# Editing a Minibinder Against a PRC-Barrel Protein

The target is a PRC-barrel domain-containing protein from Bacillaceae, and the sequence used here may represent a single domain of it.

Target sequence: MKFSDAQQKEVIEATSGQLLGYIVDAEIDKDTGFITSFIVEAQGSYPAFFNKKSETKKIAVQNIAIIGKDVIIVSKNTL

Starting design, a 77-residue minibinder: SNMAPFFLGLYFANIGKTPKEVVAEALKESGGDKEKALAAFLKEFRKYLKKNVDADDDEIEEALEFASEFFKKTESQ

The site on the target brings together three segments: the N-terminus, around Met1 and Lys2; a loop from Thr32 to Ile35, with Phe38 on the following strand; and a stretch that runs from helical Val61 and Gln62, through Ile64 and the Ala65 to Ile67 strand, to Gly68 and Lys69. Helix 1 of the binder reaches all three. The end of binder helix 3 and the loop after it lie along the target's Ile67 strand, while helix 4 touches target Met1 and Phe34.

All structures and outcomes here come from computation, and none has been measured. Each step makes one edit to the parent, meaning the best design so far, and only an edit that improves on the parent is carried forward.

## The loop after helix 3 and the face of helix 1

Step 1 is V53F. Binder Val53, in the loop after helix 3, rests against target Ile67. Set against the parent, the V53F variant is predicted to be a far weaker binder. It cannot be placed reliably on the target, so its new contacts are unknown. The flanking binder residues, Asn52 and Asp54, both form backbone hydrogen bonds with target Ile67, and a bulky ring between them may disturb that pairing.

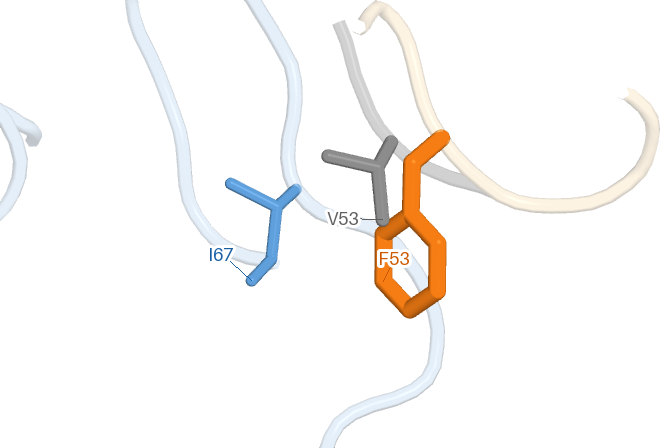
V53F beside target Ile67, with the old side chain in gray, the new one in orange and the target in blue. These views use one predicted model apiece and draw its polar contacts as dashes; the description keeps to bonds found in a majority of the models.

Step 2 is N14E. Asn14, on binder helix 1, hydrogen-bonds to the backbone of target Val61. Introducing N14E sharply lowers the predicted affinity, and no dependable model of the complex emerges. An asparagine amide can donate a hydrogen bond to a backbone carbonyl, whereas a glutamate carboxylate cannot, which probably accounts for the loss.

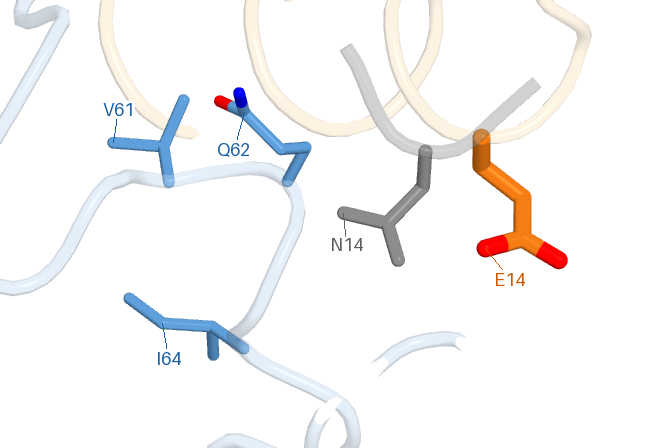
N14E with target Val61, Gln62 and Ile64.

Step 3 is G9L. Gly9, in the middle of binder helix 1, only grazes target Phe34. Of the parent and the G9L variant, the better predicted binder is the parent. The variant's position on the target is uncertain. Glycine has no side chain, and its value here may lie in letting the helix approach the target closely.

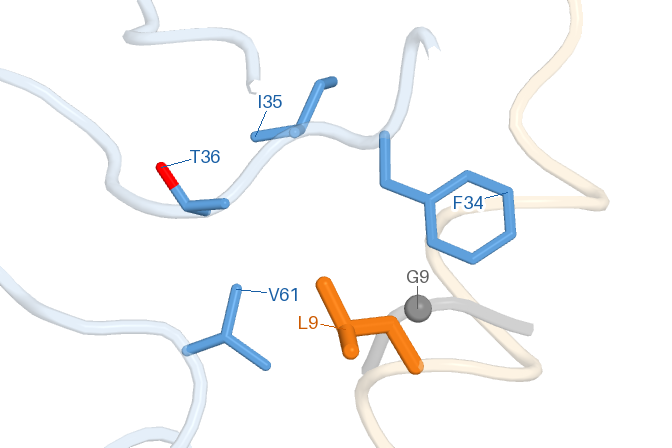
G9L with target Phe34, Ile35, Thr36 and Val61.

Step 4 is F6Y. Binder Phe6, on helix 1, nestles among target Ile35, Phe38 and Ile67. The modelled grip of the F6Y variant loosens greatly, leaving no well-defined binding mode. Tyrosine adds only a hydroxyl, but burying a polar group without a partner is costly, and this hydrophobic patch probably offers none.

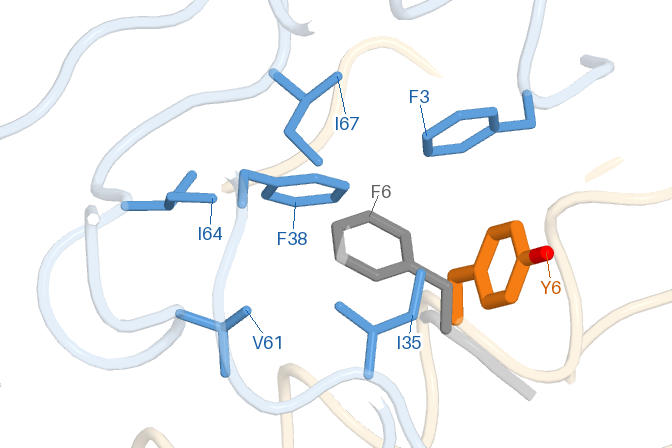
F6Y with target Phe3, Ile35, Phe38, Val61, Ile64 and Ile67.

Step 5 is M3I. Binder Met3, near the start of helix 1, lies against target Met1, Lys2 and Phe3. In essence, M3I pushes predicted binding in neither direction, and the parent stays. Ile3 touches only target Met1, which suggests that the wider reach of methionine contributes little.

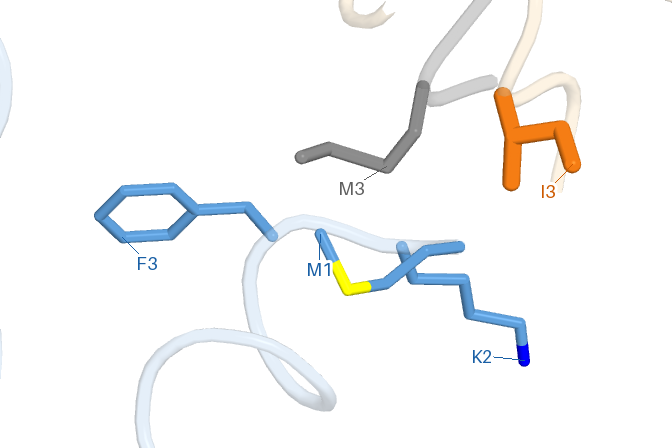
M3I with target Met1, Lys2 and Phe3.

Step 6, F6E, returns to the binder ring that sits among target Ile35, Phe38 and Ile67. Compared with the parent, the F6E variant is computed to be a much weaker binder, and its contacts cannot be assigned with confidence. Glutamate both removes the ring and brings a charge to a nonpolar surface. Together with F6Y, this implies that the patch tolerates polar groups poorly.

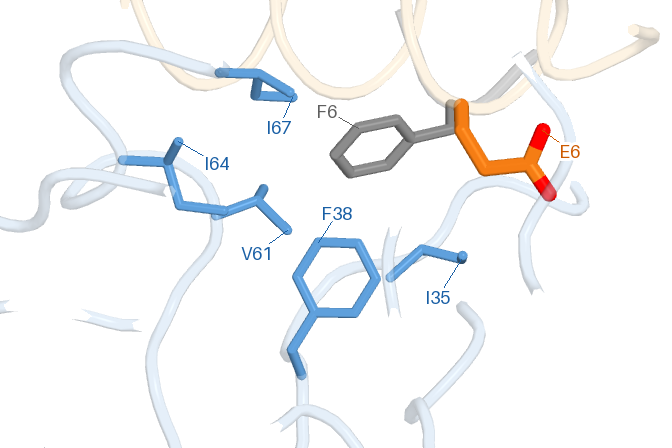
F6E with target Ile35, Phe38, Val61, Ile64 and Ile67.

Step 7 is F7V. Phe7, on binder helix 1, leans on target Met1. Introducing F7V lowers the expected affinity and leaves the arrangement of the complex in doubt. Aromatic rings pack well against methionine. Valine may be too short to do the same, and its β-branched side chain is also less suited to a helix.

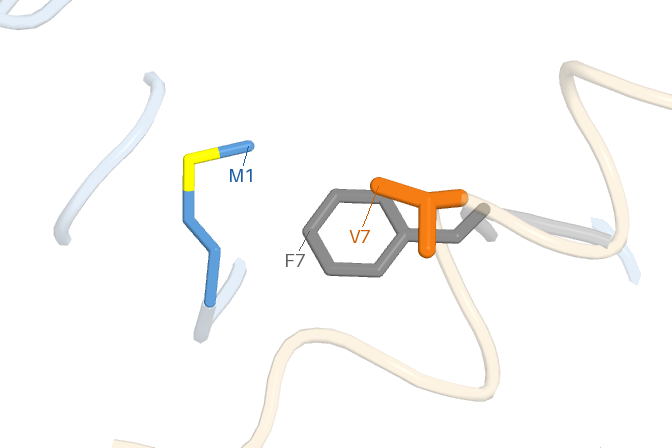
F7V with target Met1.

Step 8 is A13T. The methyl group of binder Ala13, farther along helix 1, meets target Val61 and Gln62. Between the parent and the A13T variant, the prediction favors the parent. No trustworthy placement is found for the variant. Threonine branches close to the backbone and may crowd a spot where binder and target helices meet.

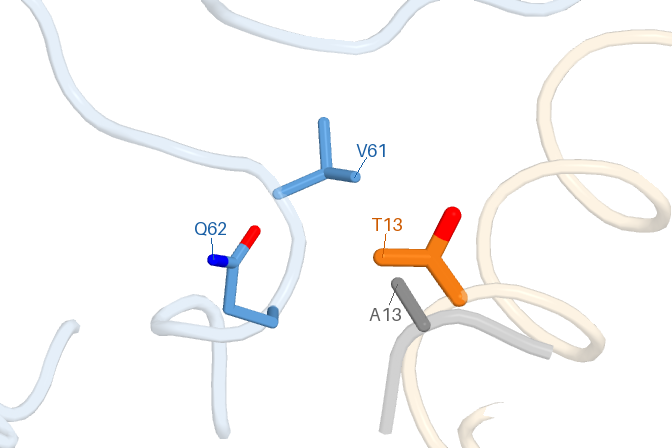
A13T with target Val61 and Gln62.

## Helix 4 and the middle of helix 1

Step 9 is T74V. Thr74, on binder helix 4, has no persistent contact with the target. The predicted grip of the T74V variant neither tightens nor loosens appreciably, so the edit is not kept. Val74 also stays clear of the target, which is presumably why exchanging a hydroxyl for a methyl matters so little.

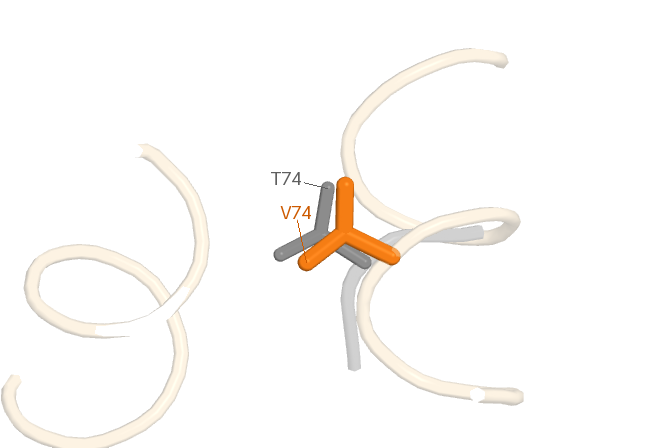
T74V, with no target residue near enough to be drawn.

Step 10, G9Y, revisits the helix 1 glycine that brushes target Phe34. The edit pushes computed binding downward, and the model settles on no clear complex. An aliphatic and an aromatic replacement have now both fared worse, so a shortage of room is the simplest explanation.

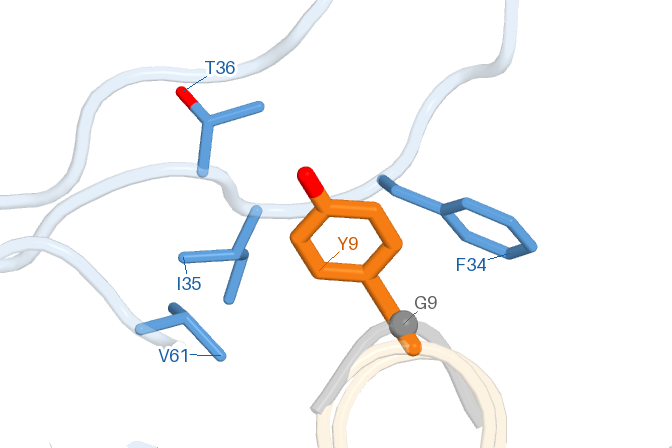
G9Y with target Phe34, Ile35, Thr36 and Val61.

Step 11 is F70G. Binder Phe70, on helix 4, contacts target Phe34, as do binder Leu8 and Phe12. Set against the parent, the F70G variant is a weaker binder in the prediction, with no reliable bound structure. Removing the ring probably opens the hydrophobic cluster around target Phe34, and glycine may also destabilize helix 4.

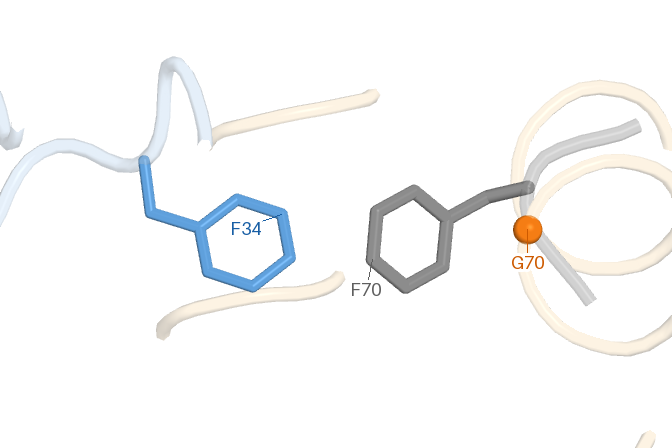
F70G with target Phe34.

Step 12 is L10Y. Leu10, on binder helix 1, sits against target Val61, Ile64 and Ile67. Introducing L10Y greatly raises the predicted affinity, and the variant becomes the parent.

Tyr10 retains those hydrophobic contacts and adds hydrogen bonds to the backbone of target Ile64 and Ala65. Nearby, binder Asn14 gains a contact with target Gln62. The likely reason for the improvement is that this site suits both parts of tyrosine, with nonpolar side chains for the ring and accessible backbone for the hydroxyl. The contrast with F6Y suggests that a hydroxyl at an interface pays off when a partner lies within reach.

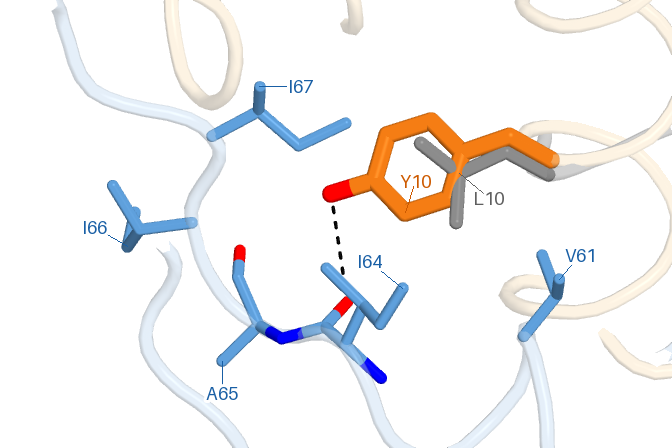
L10Y with target Val61, Ile64, Ala65, Ile66 and Ile67.

## Around target Phe34 and Val61

Step 13 makes F70I in the L10Y parent, again replacing the helix 4 ring that touches target Phe34. Of the two designs, the parent is by far the better predicted binder. Ile70 makes no lasting contact with the target, and a backbone hydrogen bond that the parent forms between binder Met3 and target Met1 is lost. Since neither glycine nor isoleucine substitutes, the position appears to need the reach or flat shape of the ring, beyond simple hydrophobicity.

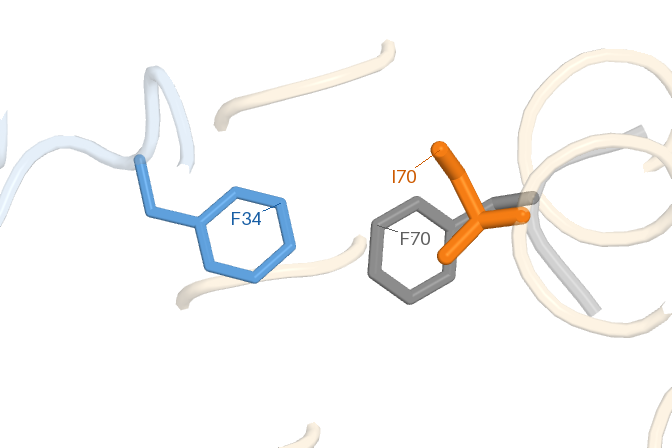
F70I with target Phe34.

Step 14 is P5R. Binder Pro5, early in helix 1, makes only glancing contact with target Phe34. The modelled grip of the P5R variant tightens, and the edit joins L10Y in the parent. Arg5 hydrogen-bonds to the backbone of target Thr32 and lies along Gly33 and Phe34. Its long chain and terminal hydrogen-bond donors seem to engage a loop that proline scarcely reaches. The backbone bond between binder Met3 and target Met1 disappears here too, so its loss alone is unlikely to explain the F70I result.

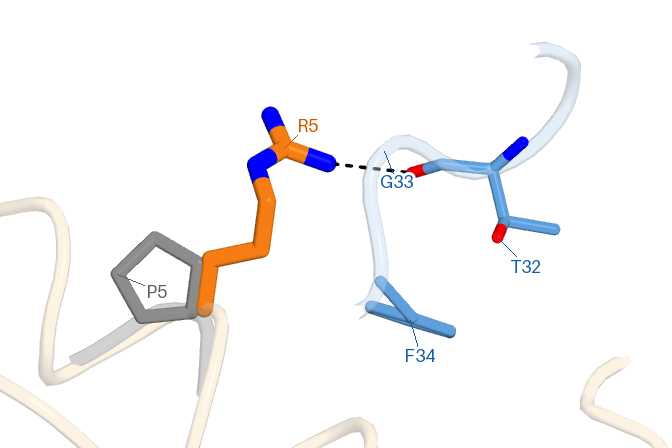
P5R with target Thr32, Gly33 and Phe34.

Step 15 is A13I, at the helix 1 alanine facing target Val61 and Gln62. The edit pushes predicted binding steeply downward. Ile13 still touches both residues, but neighboring binder Asn14 loses its hydrogen bond to target Val61 and its contact with Gln62. A new hydrogen bond from binder Asp54 to the backbone of target Lys69 does not compensate. As with threonine, a larger, branched side chain probably wedges this end of the helix away from the target.

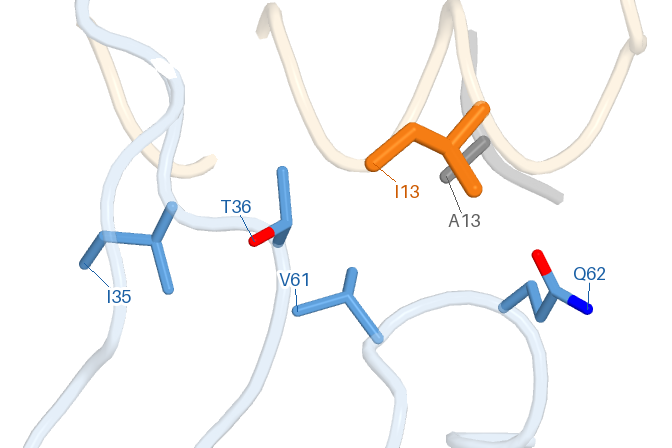
A13I with target Ile35, Thr36, Val61 and Gln62.

## Helix 3, its loop and the target N-terminus

Step 16 is N52D. Asn52, at the end of binder helix 3, rests on target Ile66 and pairs its backbone with that of target Ile67. Relative to the parent, the N52D variant is expected to be a far weaker binder, and its placement is unresolved. Aspartate has almost the same shape as asparagine, so the cause is probably the added charge or the missing amide donor beside the target strand.

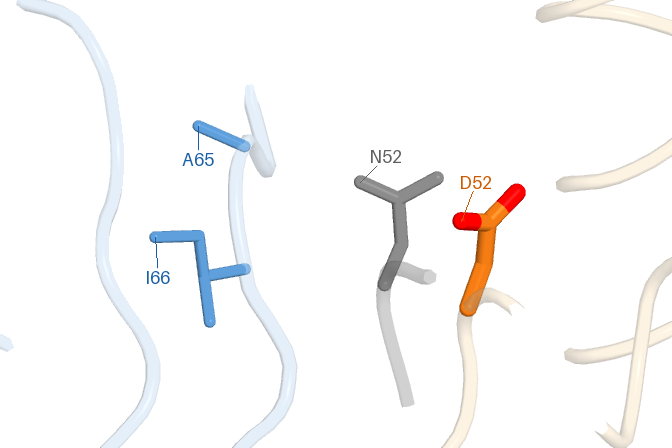
N52D with target Ala65 and Ile66.

Step 17 is M3E, at the helix 1 methionine that touches target Met1, Lys2 and Phe3. Introducing M3E raises the computed affinity, and the edit is carried forward with P5R and L10Y. Glu3 contacts target Met1 and Lys2. Binder Phe6 now reaches target Met1 as well, while binder Glu59 stops packing against that residue but keeps its hydrogen bond to the backbone. Because isoleucine changes little here, the gain may reflect attraction between the carboxylate and the positive charge of target Lys2, although no salt bridge is seen.

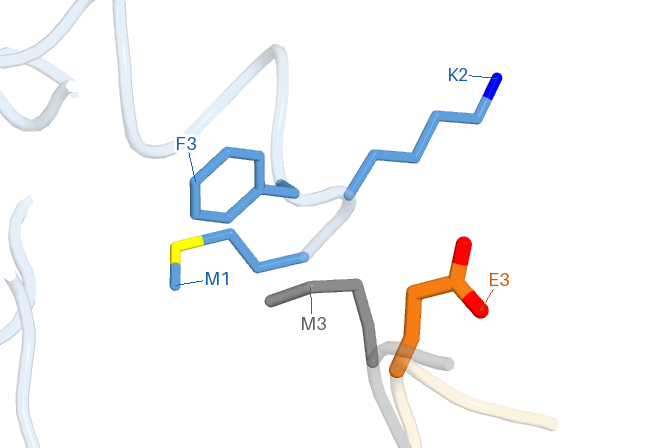
M3E with target Met1, Lys2 and Phe3.

Step 18 is Y48S. Tyr48, on binder helix 3, makes no consistent contact with the target. Of the parent and the Y48S variant, the stronger modelled binder is the parent. Ser48 does not engage the target either, yet binder Asn14 loses its hydrogen bond to target Val61 and its contact with Gln62. Direct contacts at position 48 do not explain this. The tyrosine may help hold helix 1 in place from within the binder.

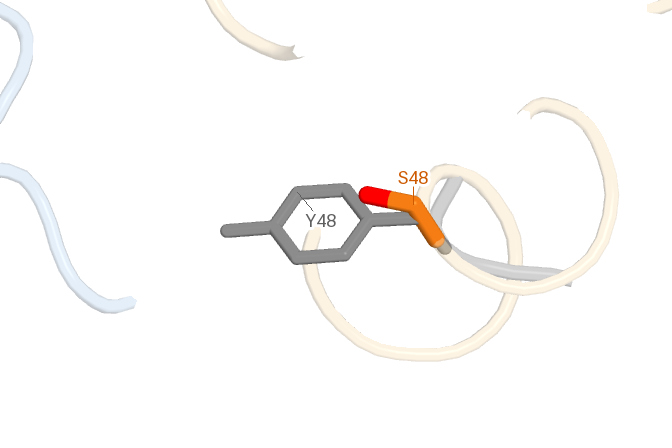
Y48S, with no target residue close enough to show.

Step 19 is V53L, at the binder loop valine that rests against target Ile67. The predicted grip of the V53L variant loosens severely, and no credible bound arrangement remains. Leucine is only one carbon larger than valine, yet like phenylalanine it carries a large penalty. The loop seems to depend on a compact, β-branched residue, a type that favors the extended backbone used in strand pairing.

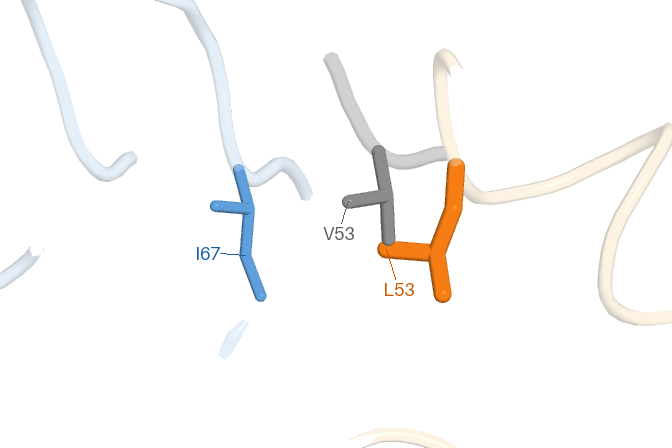
V53L with target Ile67.

## The interface as a whole

The best design combines M3E, P5R and L10Y. It is predicted to bind far better than the starting design, and its interface is modelled with confidence.

Final sequence: SNEARFFLGYYFANIGKTPKEVVAEALKESGGDKEKALAAFLKEFRKYLKKNVDADDDEIEEALEFASEFFKKTESQ

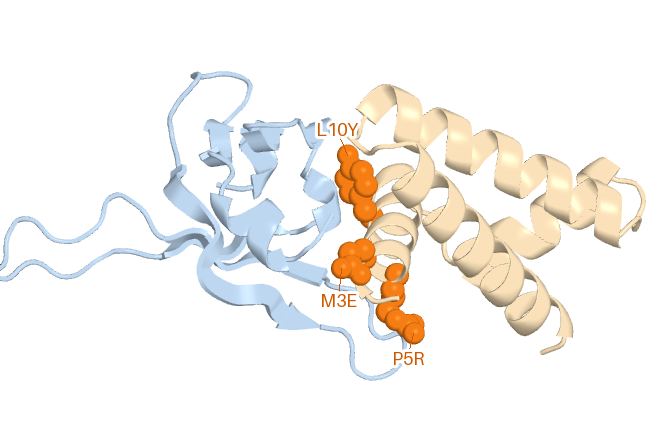
The final complex, with the target in pale blue, the binder in pale orange and the side chains that differ from the start as orange spheres.

The predictions favor a binder whose helix 1 presents a hydrophobic center with hydrogen bonds to the target backbone around it. Binder Phe6 supplies a nonpolar ring for the patch around target Ile35, Phe38 and Ile67, while binder Phe7 and, from helix 4, Phe70 supply rings for target Met1 and Phe34, respectively. Binder Tyr10, the largest single gain, combines packing with bonds to target Ile64 and Ala65. At the edges, the favored residues are donors, Arg5 for target Thr32 and Asn14 for target Val61, along with an acidic Glu3 near target Lys2.

Where the chains appear to fit closely, the predictions favor keeping binder Gly9 and Ala13 small and retaining neutral Asn52 and compact Val53 along the target strand. They also favor keeping binder Tyr48, despite its lack of direct contact. They weigh against added bulk at binder positions 9, 13 and 53, polar groups at position 6, negative charge at positions 14 and 52, and loss of the aromatic rings at positions 7 and 70.